Mutations of a minibinder against a Sesamum Copia-like domain protein

The starting design is a 78-residue minibinder with four helices, the first two of which lie against a largely helical site on the target, a Retrotransposon Copia-like N-terminal domain-containing protein from Sesamum. All structures and binding effects described here are computed, and none has been measured.

Target sequence: MADTAGTSRENTQATVETREGNSLPIPEIVQLHGSDHSGMIIVSTLLTKNNYLTWSYAVKRALKAKLKLGFVDGTYAKPSVIDPFFEQWIRVDSMVTTWFLNCISKEIVGSFMYAKSARTLWLDLEERYG

Starting binder sequence: SYERRLFKRLLDYIFDLMDENGFSEASVAIVERALGEAPPGSTVREIIEAVFEAMEPLPPAEREILEAELQRFLEENQ

Backbone model:
Amino acid sequence: MADTAGTSRENTQATVETREGNSLPIPEIVQLHGSDHSGMIIVSTLLTKNNYLTWSYAVKRALKAKLKLGFVDGTYAKPSVIDPFFEQWIRVDSMVTTWFLNCISKEIVGSFMYAKSARTLWLDLEERYG
Amino acid sequence: SYERRLFKRLLDYIFDLMDENGFSEASVAIVERALGEAPPGSTVREIIEAVFEAMEPLPPAEREILEAELQRFLEENQ
């Protein structure tokens, strides 16, 4: 079986269907690569109460490389529920939020486990530790 | 505070330095750890000294870049 059709498709989610049946291309900022998963560790250092500045720079570097920094700096706001990209946005936002939770130390992560979005988690962390 | 602002400048400098010079992710992780493990109240000089102690496993070319550029940072920010 030839895999030529799959080898150049790291971004496997190319379009989303609208209620009118139209197919829309997924914007790059809400695309996920095949290697992206909820269990991945995007930085080597866990957030503690003493290392916020270093941790925050490392996280921003990692998110910038994945084109996901906009989920934390506010430039990609949550769309309306009727937007054709609403569910894809939620999926990506939830994955970014999980990446954050995976790099927060156990001593403090409990306070953030129910964060509603990557942006709100980021702002809460900045308020408490920044 | 002056030390906090200086530490932010160090972070900008060292992450840009590592990206621009193509440091491996393993090397970046070692440097990140040294930066993040600095005790509360550490000066920027003490933090840079901790990086120098932690960088032994890095490839020689990366160590030379770190040593030269962080020494320059210290000299320019005295």

Residues belong to the binder unless marked as the target's. Along helix 1, R4, F7 and K8 gather around target L53, and L11 lies against target L53, T54 and Y57. D12 hydrogen-bonds to target Y57, while F15 spans target Y57, A58 and R61. That arginine also forms salt bridges with D19 and with E25 of helix 2, and V28 rests against it. Further along helix 2, E32 contacts target A58 and hydrogen-bonds to target S44. Each variant is made from, and compared with, the best design so far, called the reference.

1. With K8R in helix 1 and V28A in helix 2, predicted binding is stronger. R8 lies against target L53 as the lysine did, whereas the smaller A28 only grazes target R61. D19 stops packing against that arginine, E25 loses its salt bridge to it, and E32 loses its hydrogen bond to target S44. These losses do not explain the improvement. Both mutations pass into the new reference.

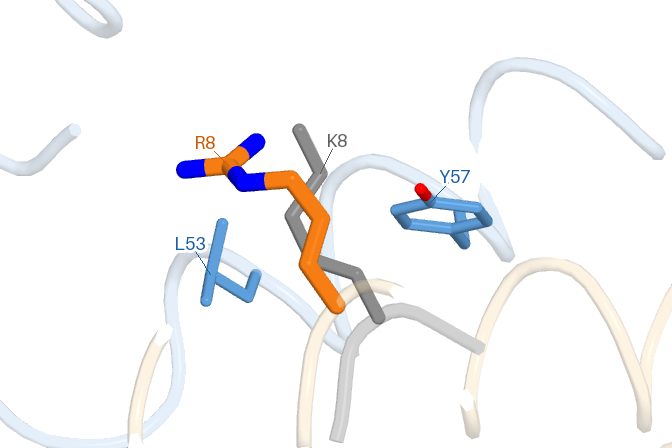
K8R is shown beside target L53 and Y57, with the old side chain in gray, the new one in orange and target residues in blue. The close-ups each come from a single predicted structure, whose polar contacts are dashed; the discussion ignores those that don't recur across predictions.

2. The variant carrying R8Y and A28Y is predicted to bind far worse. In the reference, R8 contacts target L53 and A28 sits at the edge of target R61, but the variant cannot be placed reliably on the target. A rigid ring may be hard to accommodate at one or both positions. The reference is unchanged.

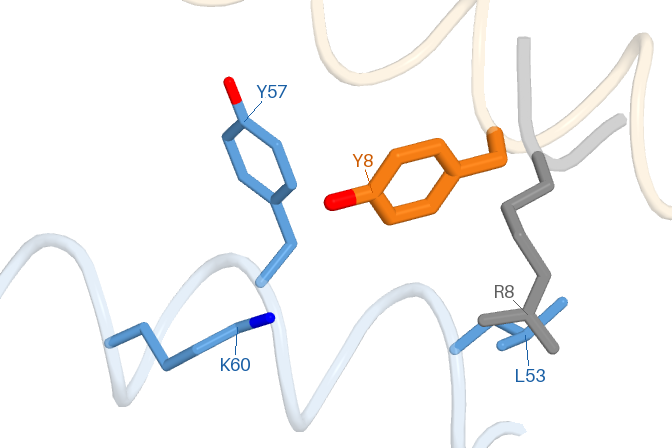
R8Y is shown with target L53, Y57 and K60.

3. D19E, E25D, E49Q and F52L together make predicted binding stronger. Lengthening the acid at position 19 moves its salt bridge from target R61 to target K64. The shorter D25 pairs with target R61, where E25 had no stable contact. Positions 49 and 52, in helix 3, have no lasting contact with the target before or after. Giving each basic residue its own acidic partner plausibly accounts for the gain, although no mutation is tested alone. All four are carried forward.

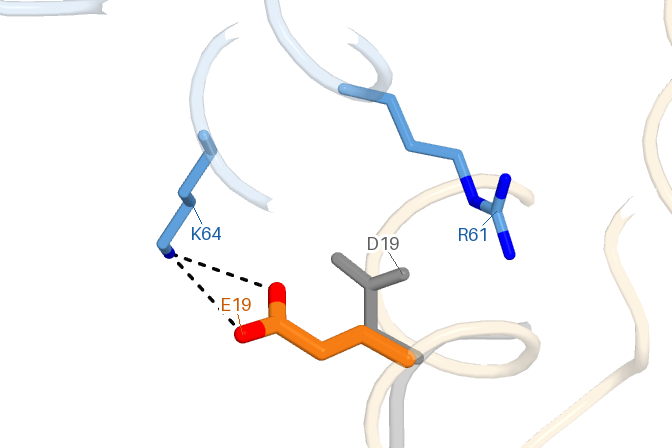
D19E is shown with target R61 and K64.

4. When E19Y is combined with A28G, predicted binding is much weaker. Y19 lies against target K64 but has no charge with which to keep the salt bridge. G28 lacks the methyl group that rests on target R61 in the current reference, and D25 also loses its bridge to that arginine. The loss of both ion pairs is a likely cause, and neither mutation is kept.

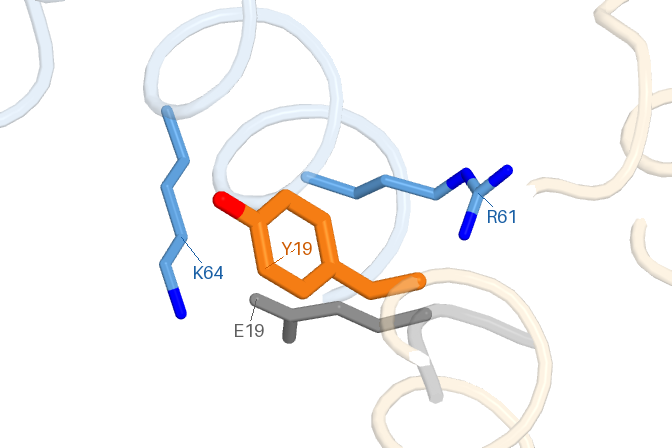
E19Y appears beside target R61 and K64.

5. F7L, E19D, A28V and E56R give a variant predicted to bind far worse, with no dependable binding geometry. The mutations remove the ring that meets target L53, shorten the acid that reaches target K64 and enlarge the side chain against target R61. Loop residue E56 has no stable target contact to lose. D19 and V28 both occur in the starting interface, so neither seems to prevent docking in itself. The reference stands.

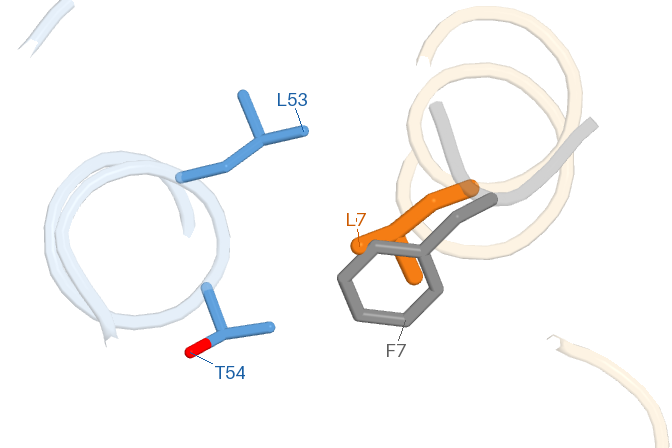
F7L is shown with target L53 and T54.

6. For the combination of L11W, D25Y, R33Y and G36H, predicted binding is far weaker, and the model finds no convincing placement. In the reference, L11 fits against target L53 and Y57, and D25 pairs with target R61. R33 brushes target T45, and G36 skims target N51 and T54. Four new aromatic side chains may crowd this face while also removing a useful charge. The set is dropped.

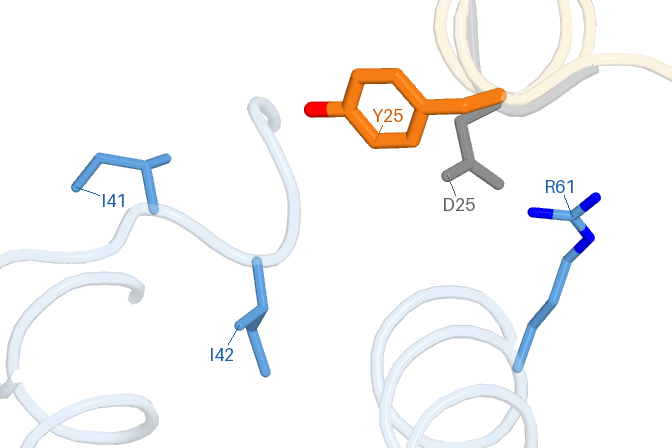
D25Y is shown with target I41, I42 and R61, with the variant superimposed on the reference pose.

7. A binder with D12L, F15Y and S24R is predicted to bind much worse. Its position on the target is uncertain, so only the old contacts offer clues. Leucine cannot reproduce the hydrogen bond from D12 to target Y57, and R24 brings a positive charge to a loop position near target R61. Y15 adds a hydroxyl to the ring that covers target Y57, A58 and R61. The effects cannot be separated, and the variant is set aside.

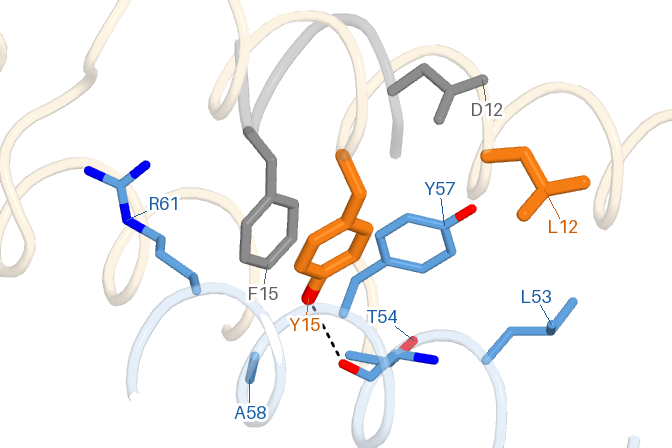
F15Y and D12L are shown with target L53, T54, Y57, A58 and R61.

8. R8M, L11F, F15Y and L35I leave predicted binding far weaker, without a trustworthy model of the complex. The first three alter the strip of helix 1 that runs from target L53 to target R61, while L35 makes only slight contact with target T54. As in variant 6, an aromatic residue replaces L11, which suggests limited room there without establishing it. The reference is retained.

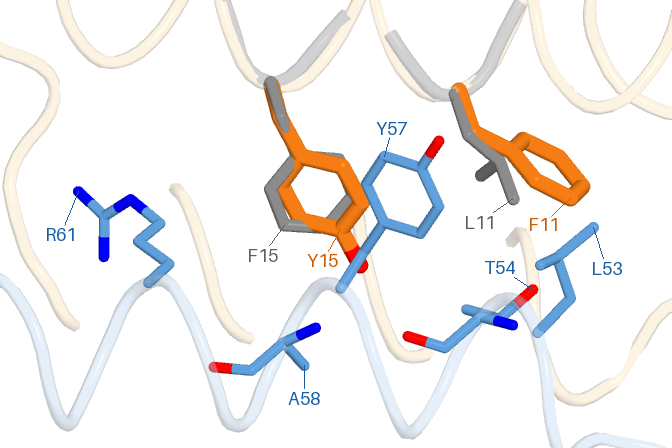
F15Y and L11F are overlaid on the reference pose beside target L53, T54, Y57, A58 and R61.

9. With E19W, F23E and E32T, the binder is predicted to bind far worse and settles into no clear orientation. Tryptophan cannot replace the salt bridge to target K64, and threonine may be too short to reach target A58 as E32 does. Loop residue F23 makes a backbone hydrogen bond to target R61, which a charged replacement could disturb by reshaping the loop. These mutations are discarded.

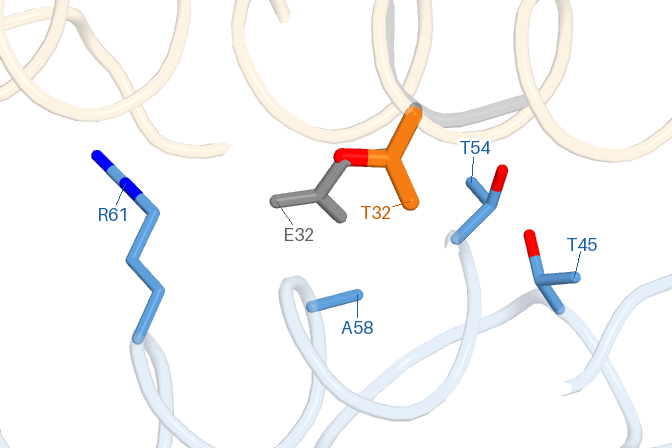
E32T is shown on the reference pose with target T45, T54, A58 and R61.

10. The mutations F7Q, F15W, E32Y and P40N make predicted binding weaker. Q7 keeps only a glancing contact with target L53. W15 leaves target Y57 and A58 to lie against target K60, R61 and K64, while Y32 extends the contact with target A58 to target Y57 and R61. New packing also joins N40 to target N50, L11 to target T54, E19 to target K64 and D25 to target A65. These additions apparently fail to compensate for the two phenylalanines, and the reference stays.

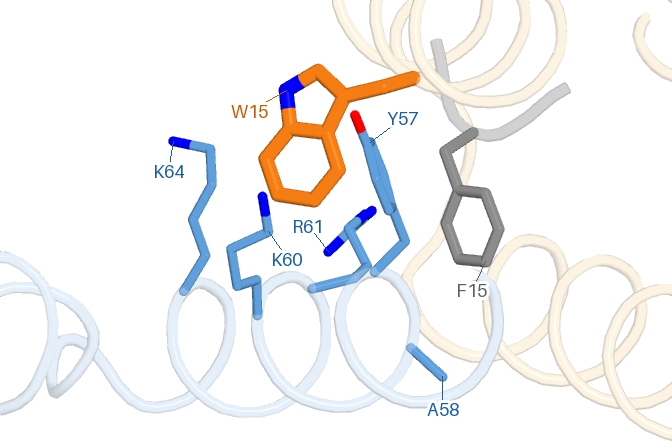
F15W is shown with target Y57, A58, K60, R61 and K64.

11. Pairing D12L with E19Y results in much weaker predicted binding, and no reliable complex emerges. Both mutations remove a carboxylate with a defined partner: D12 hydrogen-bonds to target Y57, and E19 pairs with target K64. Such polar contacts may fix the register of helix 1 in a way that packing alone cannot. Both acids remain in the reference.

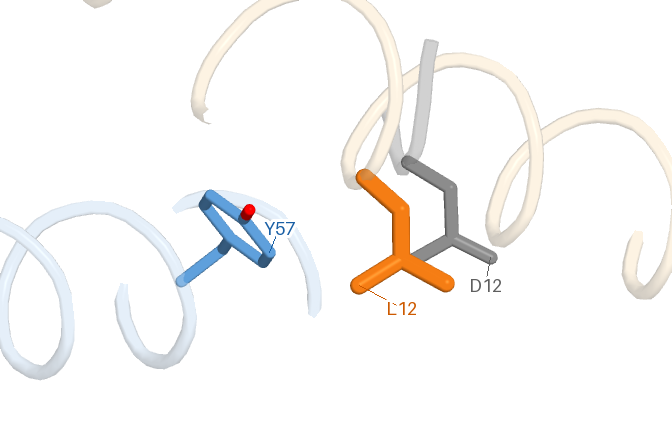
D12L appears beside target Y57.

12. The R8F and A29S variant is predicted to bind far worse. Where R8 packs against target L53, F8 only brushes target L53 and Y57. S29, like the alanine, hardly reaches target S44. Elsewhere, L11 leaves target L53, E19 switches from target K64 to target R61, and D16 gains a bridge to that arginine as D25 loses its own. The pattern suggests that helix 1 shifts into a less favorable position. Neither mutation is adopted.

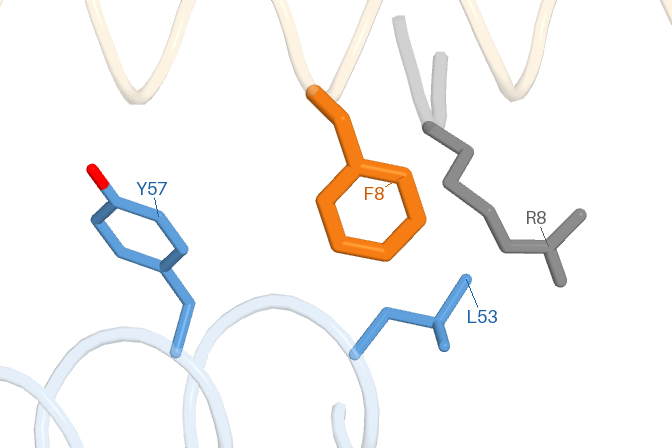
R8F is shown with target L53 and Y57.

13. After E32L, R33T and G36W, all in helix 2, predicted binding is far weaker and the binding mode is unresolved. E32 rests on target A58 in the reference, with R33 just touching target T45 and G36 just touching target N51 and T54. Glycine allows a helix to approach another surface closely, so tryptophan may obstruct it here, although the other mutations could contribute. The reference does not change.

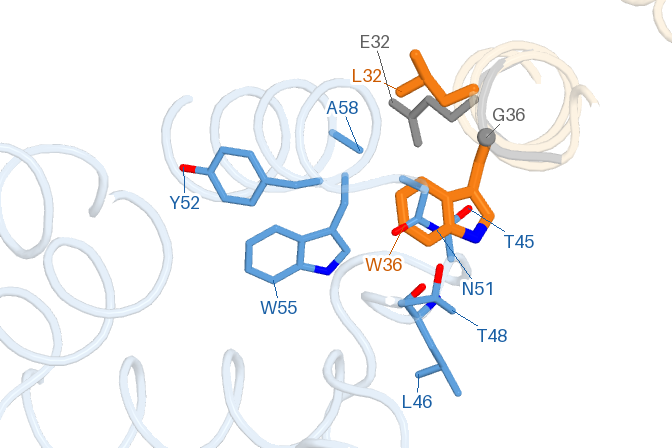
G36W and E32L are superimposed on the reference pose with target T45, L46, T48, N51, Y52, W55 and A58.

14. Introducing R8K, D25E, G36A and Q49E yields a design predicted to bind much worse. Three of these restore starting residues. K8 makes only light contact with target L53 and Y57, and E25 fails to keep the salt bridge to target R61. A36 packs against target T45 and T54, a fuller contact than glycine makes. The lost bridge suggests that the length of the acid matters as well as its charge, though the added methyl could also displace helix 2. None is retained.

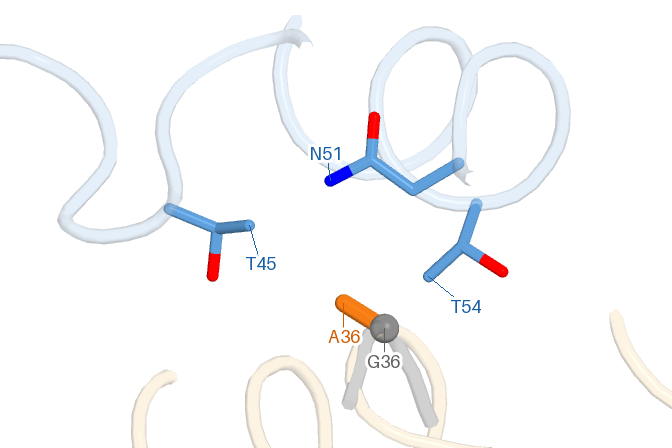
G36A is shown with target T45, N51 and T54.

15. With D12S and S24Q, predicted binding is much weaker, and the binder has no well-defined placement. Serine is polar, but it is shorter than aspartate and uncharged, so it may not sustain the hydrogen bond to target Y57. Q24 enlarges a loop residue that only grazes target R61. Variants 7, 11 and 15 all replace D12 and all fare poorly, although each carries other mutations. The reference keeps D12 and S24.

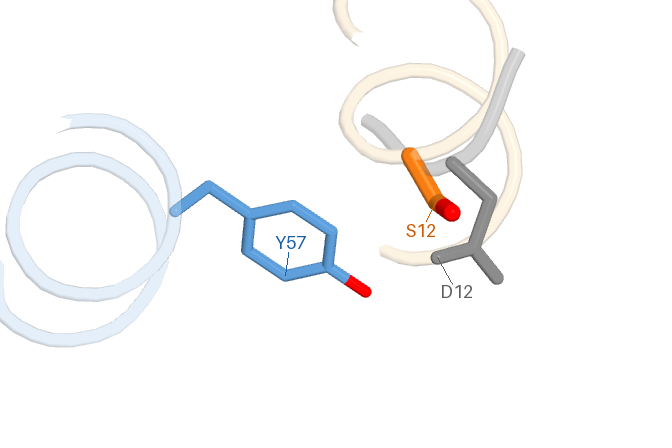
D12S is shown beside target Y57, with the variant placed on the reference pose.

16. The set F15L, S24T, R33A and P40I is predicted to bind far worse, and its contacts cannot be assigned with confidence. S24 and R33 lie at the fringe of the interface, near target R61 and T45 respectively, and P40 has no stable contact. Suspicion therefore falls mainly on F15L, since leucine offers less flat surface to target Y57, A58 and R61. The variant is not carried forward.

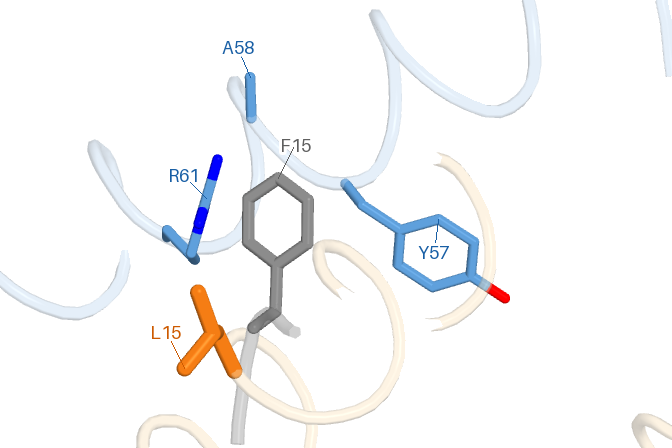
F15L is shown with target Y57, A58 and R61.

17. E19Q, F23D, R33Y and L35Q make predicted binding far weaker, leaving no credible docked arrangement. Glutamine preserves the size of E19 but removes the charge that pairs with target K64. As in variant 9, an acid replaces F23, the residue with a backbone hydrogen bond to target R61. R33 and L35 scarcely meet target T45 and T54, but polar replacements for F23 and L35 might loosen the binder's own fold. The reference is kept.

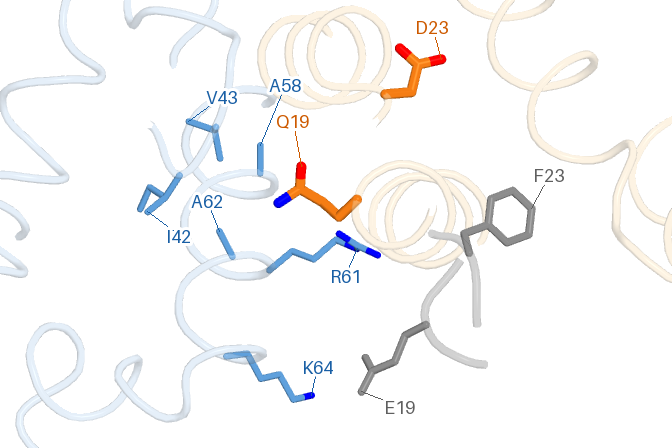
E19Q and F23D are overlaid on the reference pose with target I42, V43, A58, R61, A62 and K64.

18. A binder with F15Y, A29D and E69R is predicted to bind better. Y15 stays against target Y57 and R61 but gives up target A58. D29 replaces a marginal contact with target S44 by a salt bridge to target R61, while position 69 in helix 4 has no stable contact in either form. R4 gains packing against target L53 and a hydrogen bond to the backbone of target Y129, F7 gains target T54, and R8 leaves target L53. The added ion pair is a plausible contributor. F15Y also occurs in variants 7 and 8, so its companions probably matter to those outcomes. All three mutations enter the reference.

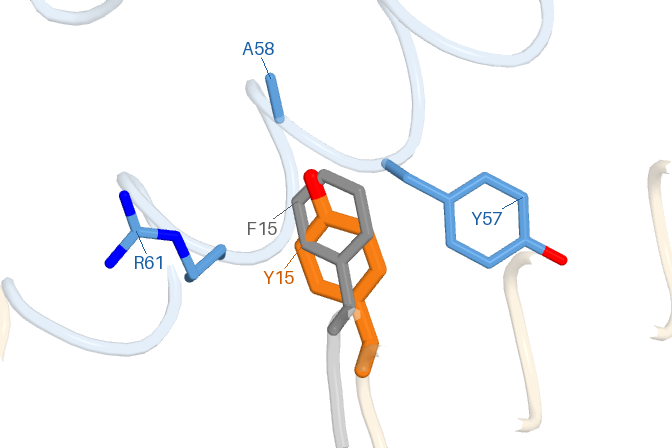
F15Y is shown with target Y57, A58 and R61.

19. With E19W, D29T and L35G, predicted binding is far weaker, and no secure placement is found. The first two remove acids that pair with target K64 and R61. L35 touches target T54 only lightly, but glycine in its place may destabilize helix 2. The reference remains as it was.

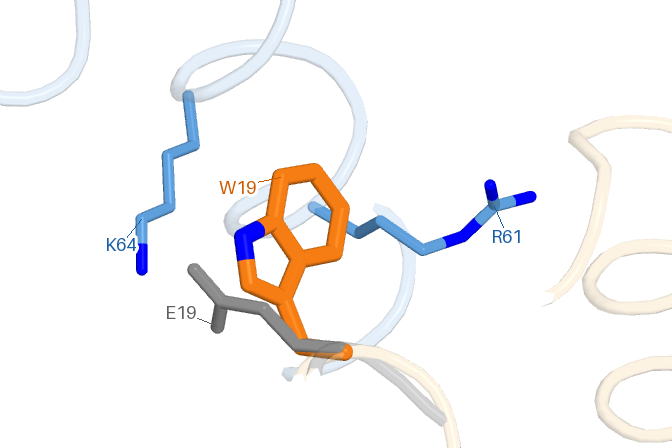
E19W is shown on the reference pose beside target R61 and K64.

The best design overall is variant 18, which carries K8R, F15Y, D19E, E25D, V28A, A29D, E49Q, F52L and E69R. It is predicted to bind far better than the starting design, and its interface is modelled with confidence.

Final binder sequence: SYERRLFRRLLDYIYDLMEENGFSDASADIVERALGEAPPGSTVREIIQAVLEAMEPLPPAEREILEARLQRFLEENQ

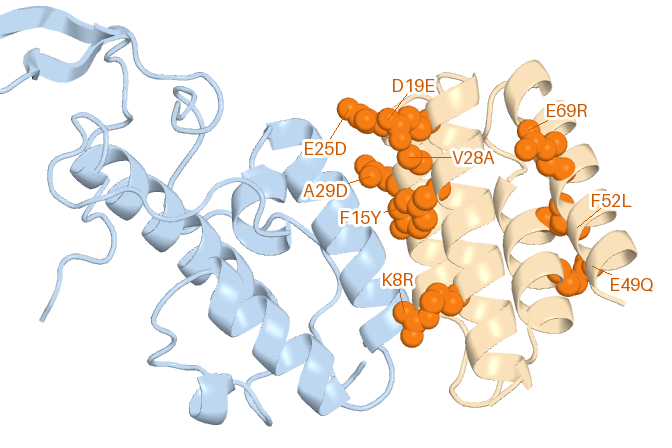
The whole final complex is shown with the target in pale blue, the binder in pale orange and side chains that differ from the start as orange spheres.

The predictions favor a binder that covers target L53, T54 and Y57 with helix 1 and presents acids to target R61 and K64. On helix 1, this means a leucine at position 11, phenylalanine at 7 against target T54, and arginine at 4 reaching target L53 and the backbone of target Y129. Aspartate at 12 supplies the hydrogen bond to target Y57, and phenylalanine or tyrosine at 15 lies across target Y57 and R61. Among the acids, the favored arrangement is a long glutamate at 19 for target K64, with D25, D29 and E32 around target R61 and a small alanine at 28 among them.

Because the mutations are always tested in groups, the changes to avoid are inferences. The predictions disfavor variants that neutralize positions 12, 19, 25, 29 or 32, put aromatic side chains at 8, 11, 28 or 36, place leucine or tryptophan at 15, or turn F23 into an acid. On this site they favor well-placed charges and moderately sized side chains over added bulk.